# Side-chain preferences of a nanobody against pyrimidine dimer DNA glycosylase

A helical proline, ringed by binder side chains, was the most distinctive residue of the site examined on pyrimidine dimer DNA glycosylase. With the adjacent leucine it formed a small hydrophobic patch among charged residues. The binder was a nanobody of 119 residues. All structures and effects described here were computed, and none was measured.

Target sequence: MRLWHEELLTRLPRQQLLGQHRECCALRGNGWGRKHATVNYVFSHSPYKLYLYHMKVMKEMKRRGYRNNPLWEDPYYRGNSCPAHDDESLGDKNEDEGYPEHDLRYLQECLENLHQKGIII

Starting nanobody: EVQLVESGGGVVQPGGSLRLSCAASGFLLRDNISYWYRQAAGIERELIASINDDDDLYYVDSVKGRFTISRDNSENTMYLQMNSLRAEDTGLYYCATLLKIGGGPAKVWGQGTLVTVSS

Co-folded model of the target and the binder:
Amino acid sequence: MRLWHEELLTRLPRQQLLGQHRECCALRGNGWGRKHATVNYVFSHSPYKLYLYHMKVMKEMKRRGYRNNPLWEDPYYRGNSCPAHDDESLGDKNEDEGYPEHDLRYLQECLENLHQKGIII
Amino acid sequence: EVQLVESGGGVVQPGGSLRLSCAASGFLLRDNISYWYRQAAGIERELIASINDDDDLYYVDSVKGRFTISRDNSENTMYLQMNSLRAEDTGLYYCATLLKIGGGPAKVWGQGTLVTVSS
Repeated sequence: MRLWHEELLTRLPRQQLLGQHRECCALRGNGWGRKHATVNYVFSHSPYKLYLYHMKVMKEMKRRGYRNNPLWEDPYYRGNSCPAHDDESLGDKNEDEGYPEHDLRYLQECLENLHQKGIII
Repeated sequence: EVQLVESGGGVVQPGGSLRLSCAASGFLLRDNISYWYRQAAGIERELIASINDDDDLYYVDSVKGRFTISRDNSENTMYLQMNSLRAEDTGLYYCATLLKIGGGPAKVWGQGTLVTVSS
């Protein structure tokens, strides 16, 4: 489980893009705060920042003609099995867009991981 | 000034149909995700349907196949067609839209329209 560097979202193969959507859904719901080595930094930021990242994923999905449950476009929504956010739990809605952890080093790490899977982009 | 106004509620027998309307002013429904909720007496509001700017749809299982959400962009109005109505569908029906107002996203609500299903 990982968030691909935001610069890669428009270049991911179909399988990785659709996988990223499913992982964002899981993290926004009951996966929030569950430690994984590759996503712990996500929980250091607001759930609203994750929503903004997820919107970038879904924007690319729409561009390719994929359809999603429209509720995921609602920043308060956490899936049918998880109570929705309120304004306090959603966090600061004026927070800067993007993860500072998505830097050049992380971009290279993501590209190497994709290359190990036989994906060159 | 943004506003949502519901209409079309009333009294209907089980198995009957109603069509609810939600007229929007101050913004375009076509640009936003909109919802229908309902609230029975003593119960929290329940989301029952939604539609986004690409016409992607959601229905809660209890209404799927009986209710249809739609939007007429030329009239800036959203609809809920309710068929095969049951007593448990009785309640106050609200429309809502997610808008960016002031410092981020918030829902704007209508006042509600009452639907009573009784023999």

Residues are numbered sequentially along each chain, without an antibody scheme. Initially, binder Ile33, Asn52, Asp56 and Tyr58 surrounded target Pro70, while binder Tyr35, Leu47 and Tyr58 covered target Leu71. Aspartates in CDR2 paired with the target's Lys62 and Arg67, and CDR3 reached its Tyr48, Asp74, Pro75, Tyr76 and Lys93. Each trial applied mutations to the best nanobody so far, termed the parent, which was replaced only when a variant outranked it.

1. With Tyr35Ile and Gly103Tyr, predicted affinity was far lower than the parent's. In CDR1, Tyr35 had rested against target Leu71 and hydrogen-bonded to target Asp74, while Gly103 in CDR3 had grazed target Lys93 and Asn94. The variant could not be placed reliably. Isoleucine cannot supply that hydrogen bond, although added bulk at position 103 may also have mattered.

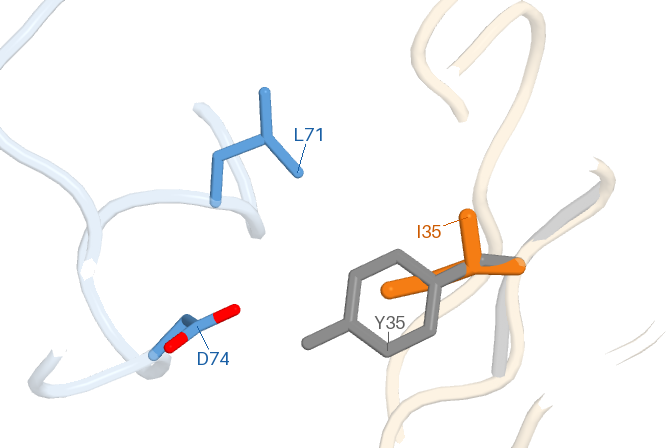
Tyr35Ile is overlaid on the parent's pose, with the old side chain gray, the new one orange, and target Leu71 and Asp74 blue. Dashes in these pictures mark polar contacts in a single prediction; some don't hold up in repeat predictions, and the text doesn't count them.

2. In modelled binding, the CDR2 variant carrying Asp56Thr and Tyr58Asp was severely impaired. Binder Asp56 had formed a salt bridge with target Arg67, and binder Tyr58 had covered target Pro70 and Leu71. No dependable pose emerged, plausibly because the mutations removed a paired charge and introduced another beside hydrophobic surface.

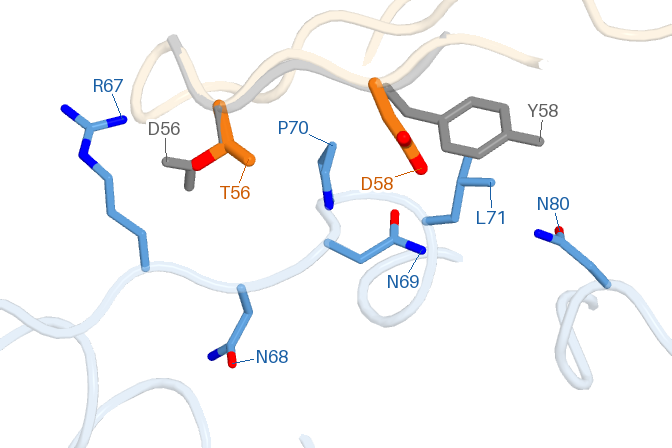
Tyr58Asp and Asp56Thr are overlaid on the parent's pose near target Arg67, Pro70, Leu71 and Asn80.

3. The predicted effect of Leu29Phe and Asn32His on binding was positive, and the variant became the parent. Neither CDR1 position touched the target consistently before or after mutation, so the contacts did not explain the gain.

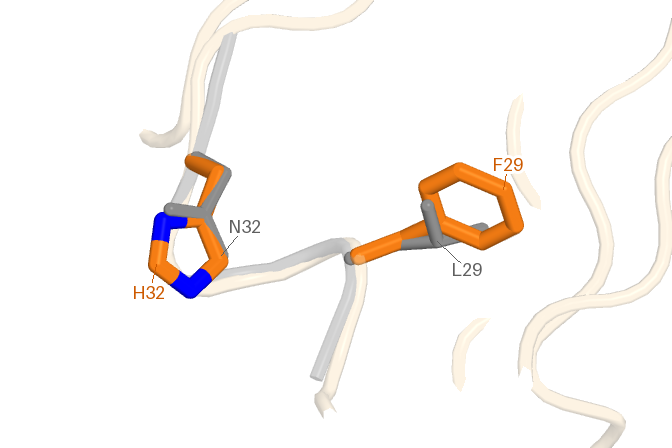
Leu29Phe and Asn32His are shown, with no target residue near enough to draw.

4. Comparing Gly103Met and Pro105Gln with the parent gave the parent a large predicted advantage. In CDR3, Pro105 had lain against target Tyr48, Pro75 and Lys93. Glutamine kept the Pro75 contact and hydrogen-bonded to target Tyr51, while the methionine met target Asn94. These additions may not have repaid the loss of proline's rigidity and its fit against Tyr48.

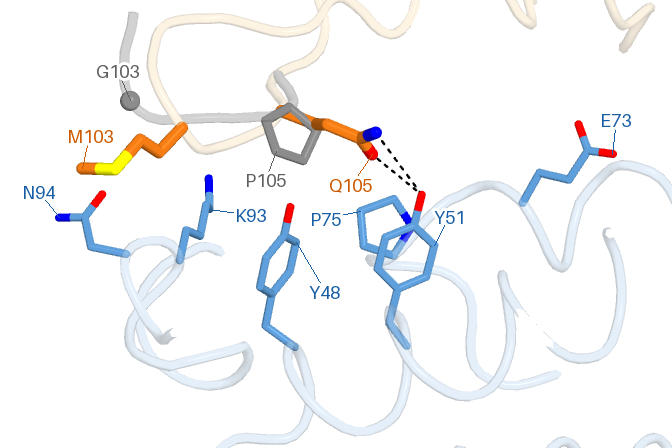
Pro105Gln and Gly103Met appear with target Tyr48, Tyr51, Pro75, Lys93 and Asn94.

5. With Ile33Leu, Asp54Gln and Tyr58Val present, the binder's hold was predicted to tighten, and all three were carried forward. Leu33 extended its reach from target Pro70 to Glu73 and Asp74. Gln54 exchanged a salt bridge with target Lys62 for packing, and added a backbone hydrogen bond to target Arg67. Val58 still covered the hydrophobic patch. The broader contact of leucine may have helped, but no mutation was tested alone.

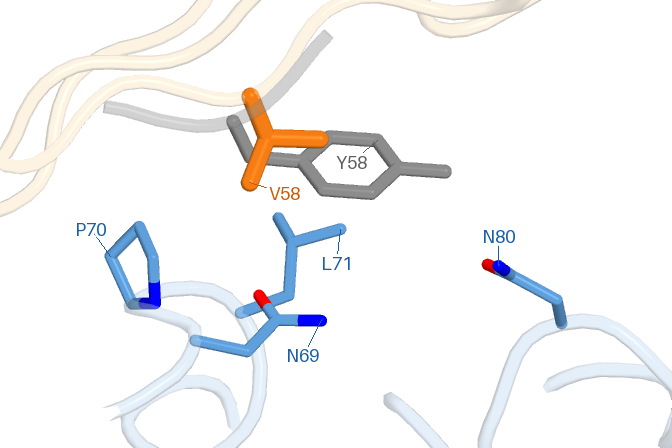
Tyr58Val is shown beside target Asn69, Pro70, Leu71 and Asn80.

6. The variant with Asn52Lys and Gly103Gln had a much lower computed affinity than the parent. In CDR2, Asn52 had touched target Pro70 and hydrogen-bonded to target Glu73. Although lysine complements glutamate in charge, no credible complex resulted. The position may require a short polar side chain, or CDR3 may have needed its glycine.

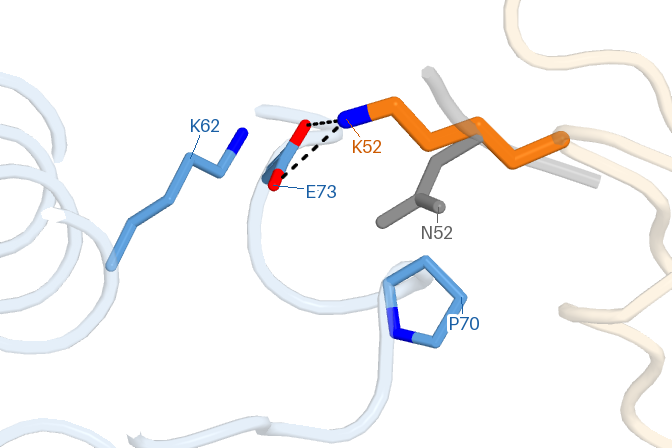
Asn52Lys is shown with target Lys62, Pro70 and Glu73.

7. Predicted binding of the Asn52Ser and Asp53Leu variant was greatly impaired. Its placement was uncertain, leaving only the former contacts as a guide. Serine may have been too short to reproduce asparagine's hydrogen bond to target Glu73. Leucine also removed the charge that had paired with target Lys62, at a cost this trial could not separate.

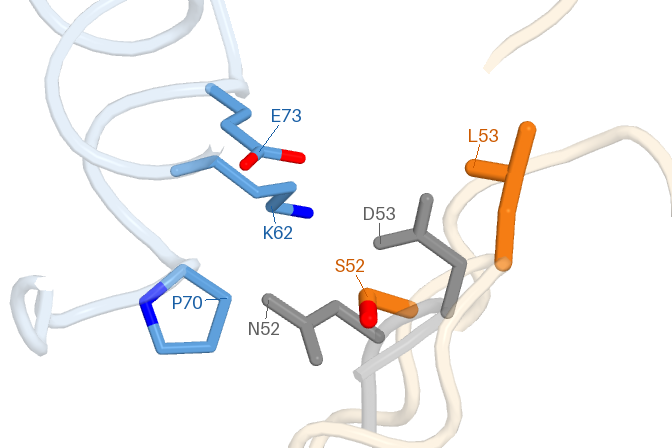
Asn52Ser and Asp53Leu appear beside target Lys62, Pro70 and Glu73.

8. The computed effect of Gln54Asp, Gly102Asn and Ala106Arg was roughly neutral, and the parent was retained. Asp54 regained its salt bridge with target Lys62 but lost the backbone bond to target Arg67. In CDR3, Asn102 made no lasting contact, and Arg106 brought positive charge near target Lys93. These effects may have been small or may have cancelled.

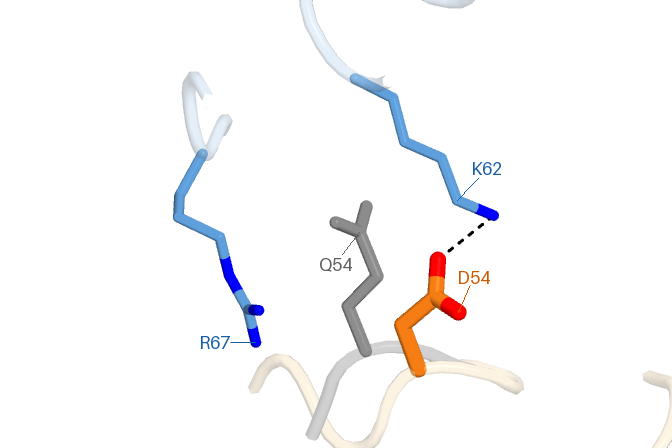
Gln54Asp is shown with target Lys62 and Arg67.

9. Between the variant bearing Tyr35Val and Ser50Glu and its parent, the prediction strongly favored the parent. No reliable pose was found. Valine lacks the ring and hydroxyl with which Tyr35 had engaged target Leu71 and Asp74. In CDR2, Ser50 had only brushed target Pro70 and Leu71, a probably unsuitable setting for a carboxylate.

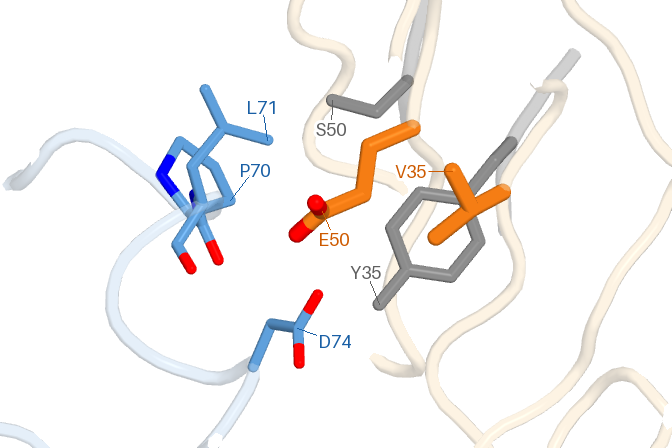
Ser50Glu and Tyr35Val appear with target Pro70, Leu71 and Asp74.

10. Once Asn52Glu and Asp56Phe were introduced, the binder's hold was expected to loosen sharply. The model settled on no convincing arrangement. Glutamate would put a like charge beside target Glu73, formerly a hydrogen-bond partner, and phenylalanine could not preserve the salt bridge to target Arg67.

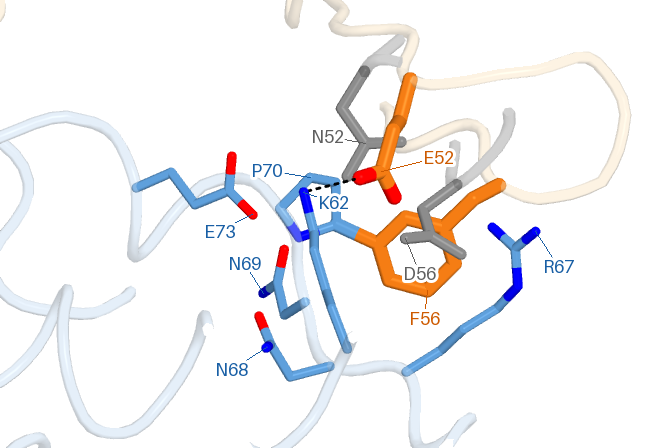
Asp56Phe and Asn52Glu are shown near target Lys62, Arg67, Pro70 and Glu73.

11. With Leu33Tyr, Ser50Phe and Pro105Glu, modelled affinity fell far below the parent's. The new contacts could not be assigned with confidence. Aromatic rings at binder positions 33 and 50 may have crowded target Pro70, while glutamate replaced a compact ring that had fitted against target Tyr48 and Pro75.

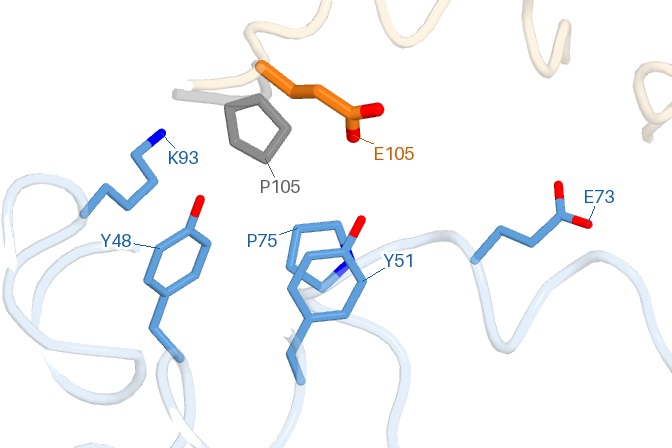
Pro105Glu is overlaid on the parent's pose near target Tyr48, Pro75 and Lys93.

12. In predicted binding, the Ser50Met and Pro105Phe variant was impaired. Met50 now pressed on target Pro70 and Leu71, and Phe105 on target Tyr48, Pro75, Tyr76 and Lys93. However, the backbone hydrogen bond to Lys93 disappeared, and binder Leu33 and Asn52 lost contact with Pro70. The larger side chains seemed to gain surface by disturbing the surrounding fit.

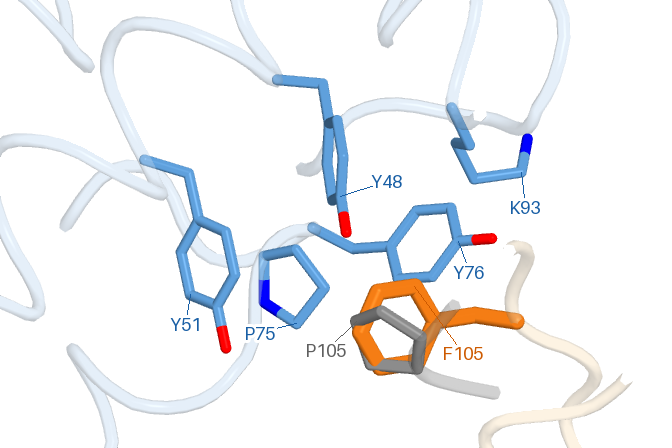
Pro105Phe is shown among target Tyr48, Tyr51, Pro75, Tyr76 and Lys93.

13. The modelled effect of Asp53Tyr and Gln54Ala on binding was strongly negative. Tyr53 replaced the salt bridge to target Lys62 with packing against Lys62 and Glu73, and hydrogen-bonded to the latter. Ala54 only skimmed target Arg67, without glutamine's packing or backbone bond. Either bulk at position 53 or truncation at 54 could have been responsible.

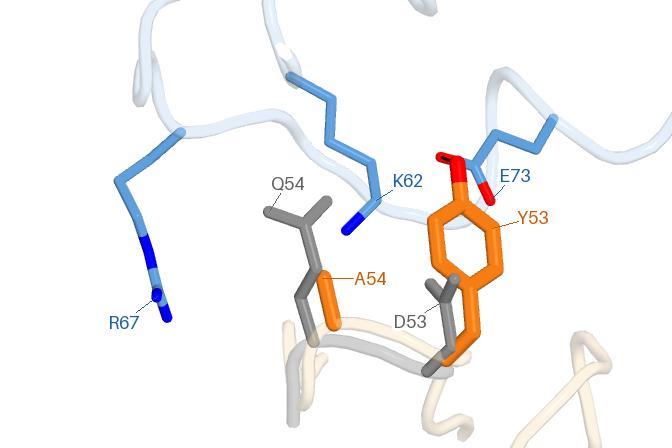
Asp53Tyr and Gln54Ala appear with target Lys62, Arg67 and Glu73.

14. Setting Asn52Ser, Gln54Asp and Leu98Ile against the parent gave the parent a wide predicted lead. The variant had no well-defined pose. Because Asp54 had been tolerated in trial 8, suspicion fell on the shortened residue 52 facing target Glu73, or on altered branching at CDR3 residue 98, where leucine had met target Pro75.

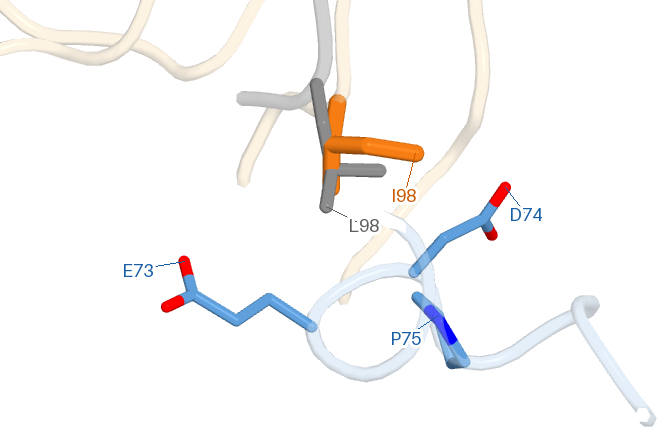
Leu98Ile is shown beside target Glu73, Asp74 and Pro75.

15. With Leu33Asn and Ser50Thr in place, the binder's hold was predicted to loosen greatly. No trustworthy complex was obtained. Polar asparagine was probably a poor substitute for leucine across target Pro70, Glu73 and Asp74, and threonine's extra methyl group may have crowded the hydrophobic patch.

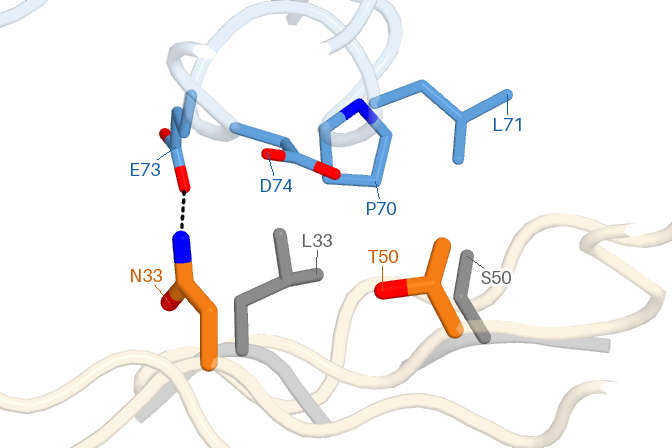
Leu33Asn and Ser50Thr appear with target Pro70, Leu71, Glu73 and Asp74.

16. The Asp55Gln and Leu98Val variant had a far lower predicted affinity than the parent. Val98 still touched target Pro75, whereas CDR2 residue 55 lost its faint contact with target Arg67. Binder Leu33 also left target Pro70, and binder Gln54 lost its backbone bond to Arg67. Binder Tyr35 and Pro105 gained contacts, so the interface appeared to shift, but this did not readily explain so large a decline.

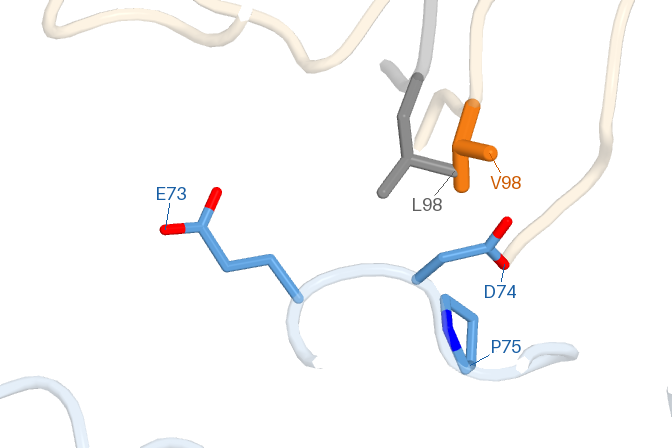
Leu98Val is shown beside target Glu73, Asp74 and Pro75.

17. Computed binding of the variant with Leu33Gln, Tyr35Leu and Asp53Gly was heavily impaired. Its position on the target was unresolved. As in earlier trials, a polar residue at 33 or loss of the Tyr35 hydroxyl directed at target Asp74 offered plausible explanations. Glycine may also have made CDR2 more flexible.

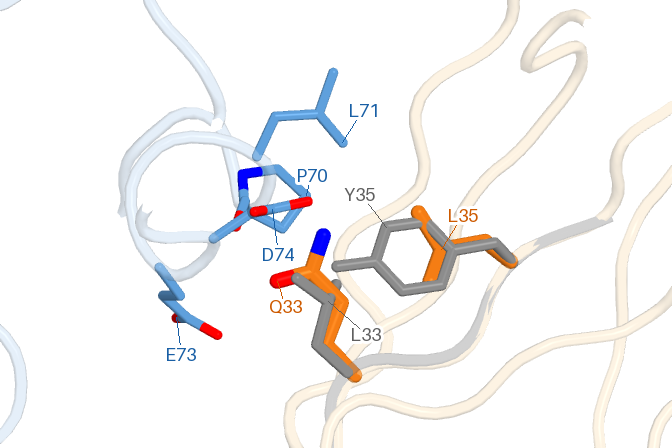
Leu33Gln and Tyr35Leu are overlaid on the parent's pose near target Pro70, Leu71, Glu73 and Asp74.

18. The predicted effect of Asp53Ala and Lys107Phe was strongly negative. Binder Asp53 had paired with target Lys62, and Lys107 in CDR3 with target Asp74. Neither replacement could form a salt bridge, and the variant was not placed with confidence. This trial alone could not apportion the loss.

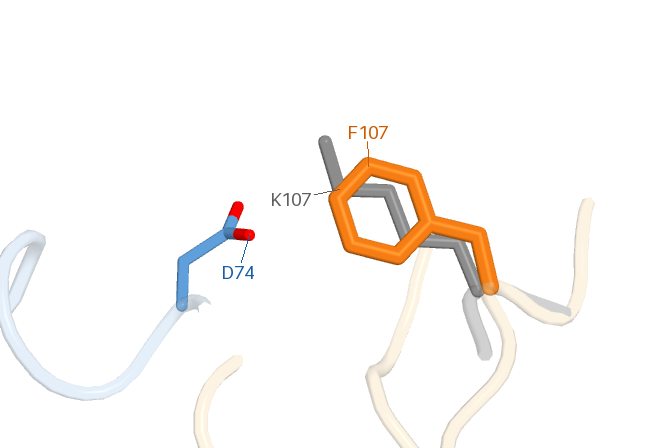
Lys107Phe is overlaid on the parent's pose beside target Asp74.

19. Comparing Asp53Ala and Val58Tyr with the parent gave the predicted advantage to the variant, which was kept. The restored Tyr58 covered target Pro70 and Leu71 and hydrogen-bonded to target Asn80, as valine's side chain could not. Binder Asp55 gained a backbone bond to target Arg67. Ala53 made no persistent contact, but relief of repulsion from target Glu73 may have offset the lost salt bridge. Its tolerance here implicated Lys107Phe in trial 18.

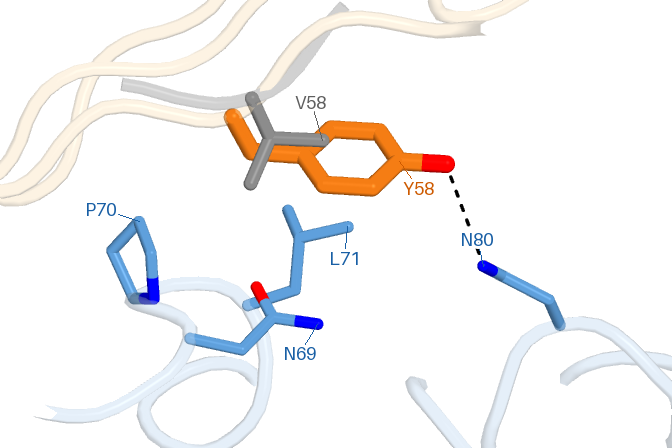
Val58Tyr is shown with target Asn69, Pro70, Leu71 and Asn80.

The variant from trial 19 ranked highest in the series, far above the starting nanobody, and its interface was predicted with confidence. It differed from the start by Leu29Phe, Asn32His, Ile33Leu, Asp53Ala and Asp54Gln.

Final nanobody: EVQLVESGGGVVQPGGSLRLSCAASGFLFRDHLSYWYRQAAGIERELIASINAQDDLYYVDSVKGRFTISRDNSENTMYLQMNSLRAEDTGLYYCATLLKIGGGPAKVWGQGTLVTVSS

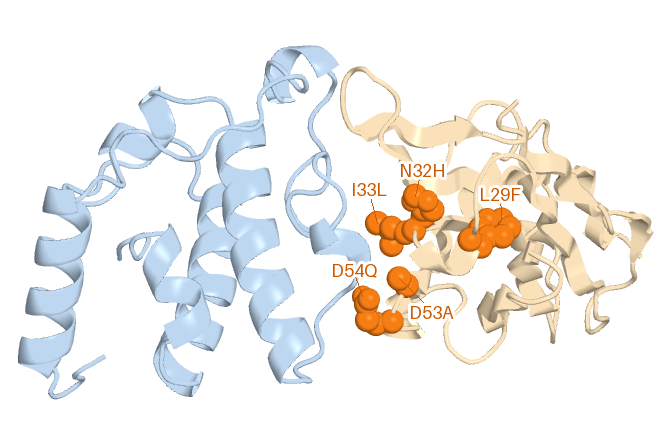
The final complex is shown with the target pale blue, the binder pale orange, and side chains differing from the start as orange spheres.

Because mutations were always combined, the preferences of individual positions remained inferences. The predictions favored close, largely nonpolar cover of target Pro70 and Leu71, supplied by binder Leu33, Tyr35, Tyr58 and framework Leu47, with a small serine at 50. Valine was accommodated at 58, but the tyrosines at 35 and 58 added hydrogen bonds to target Asp74 and Asn80, respectively. Around target Pro75, they favored leucine at binder position 98 and a compact proline at 105.

At the polar rim, the favored pairings were binder Asn52 with target Glu73, binder Asp56 with target Arg67, and binder Lys107 with target Asp74. Position 54 accepted glutamine or aspartate opposite target Lys62, and position 53 needed no charge. The predictions disfavored variants with aliphatic residues at 35, polar residues at 33, larger side chains at 50, a carboxylate at 58, or replacements for Asn52 and Pro105, even where added bulk created new contacts.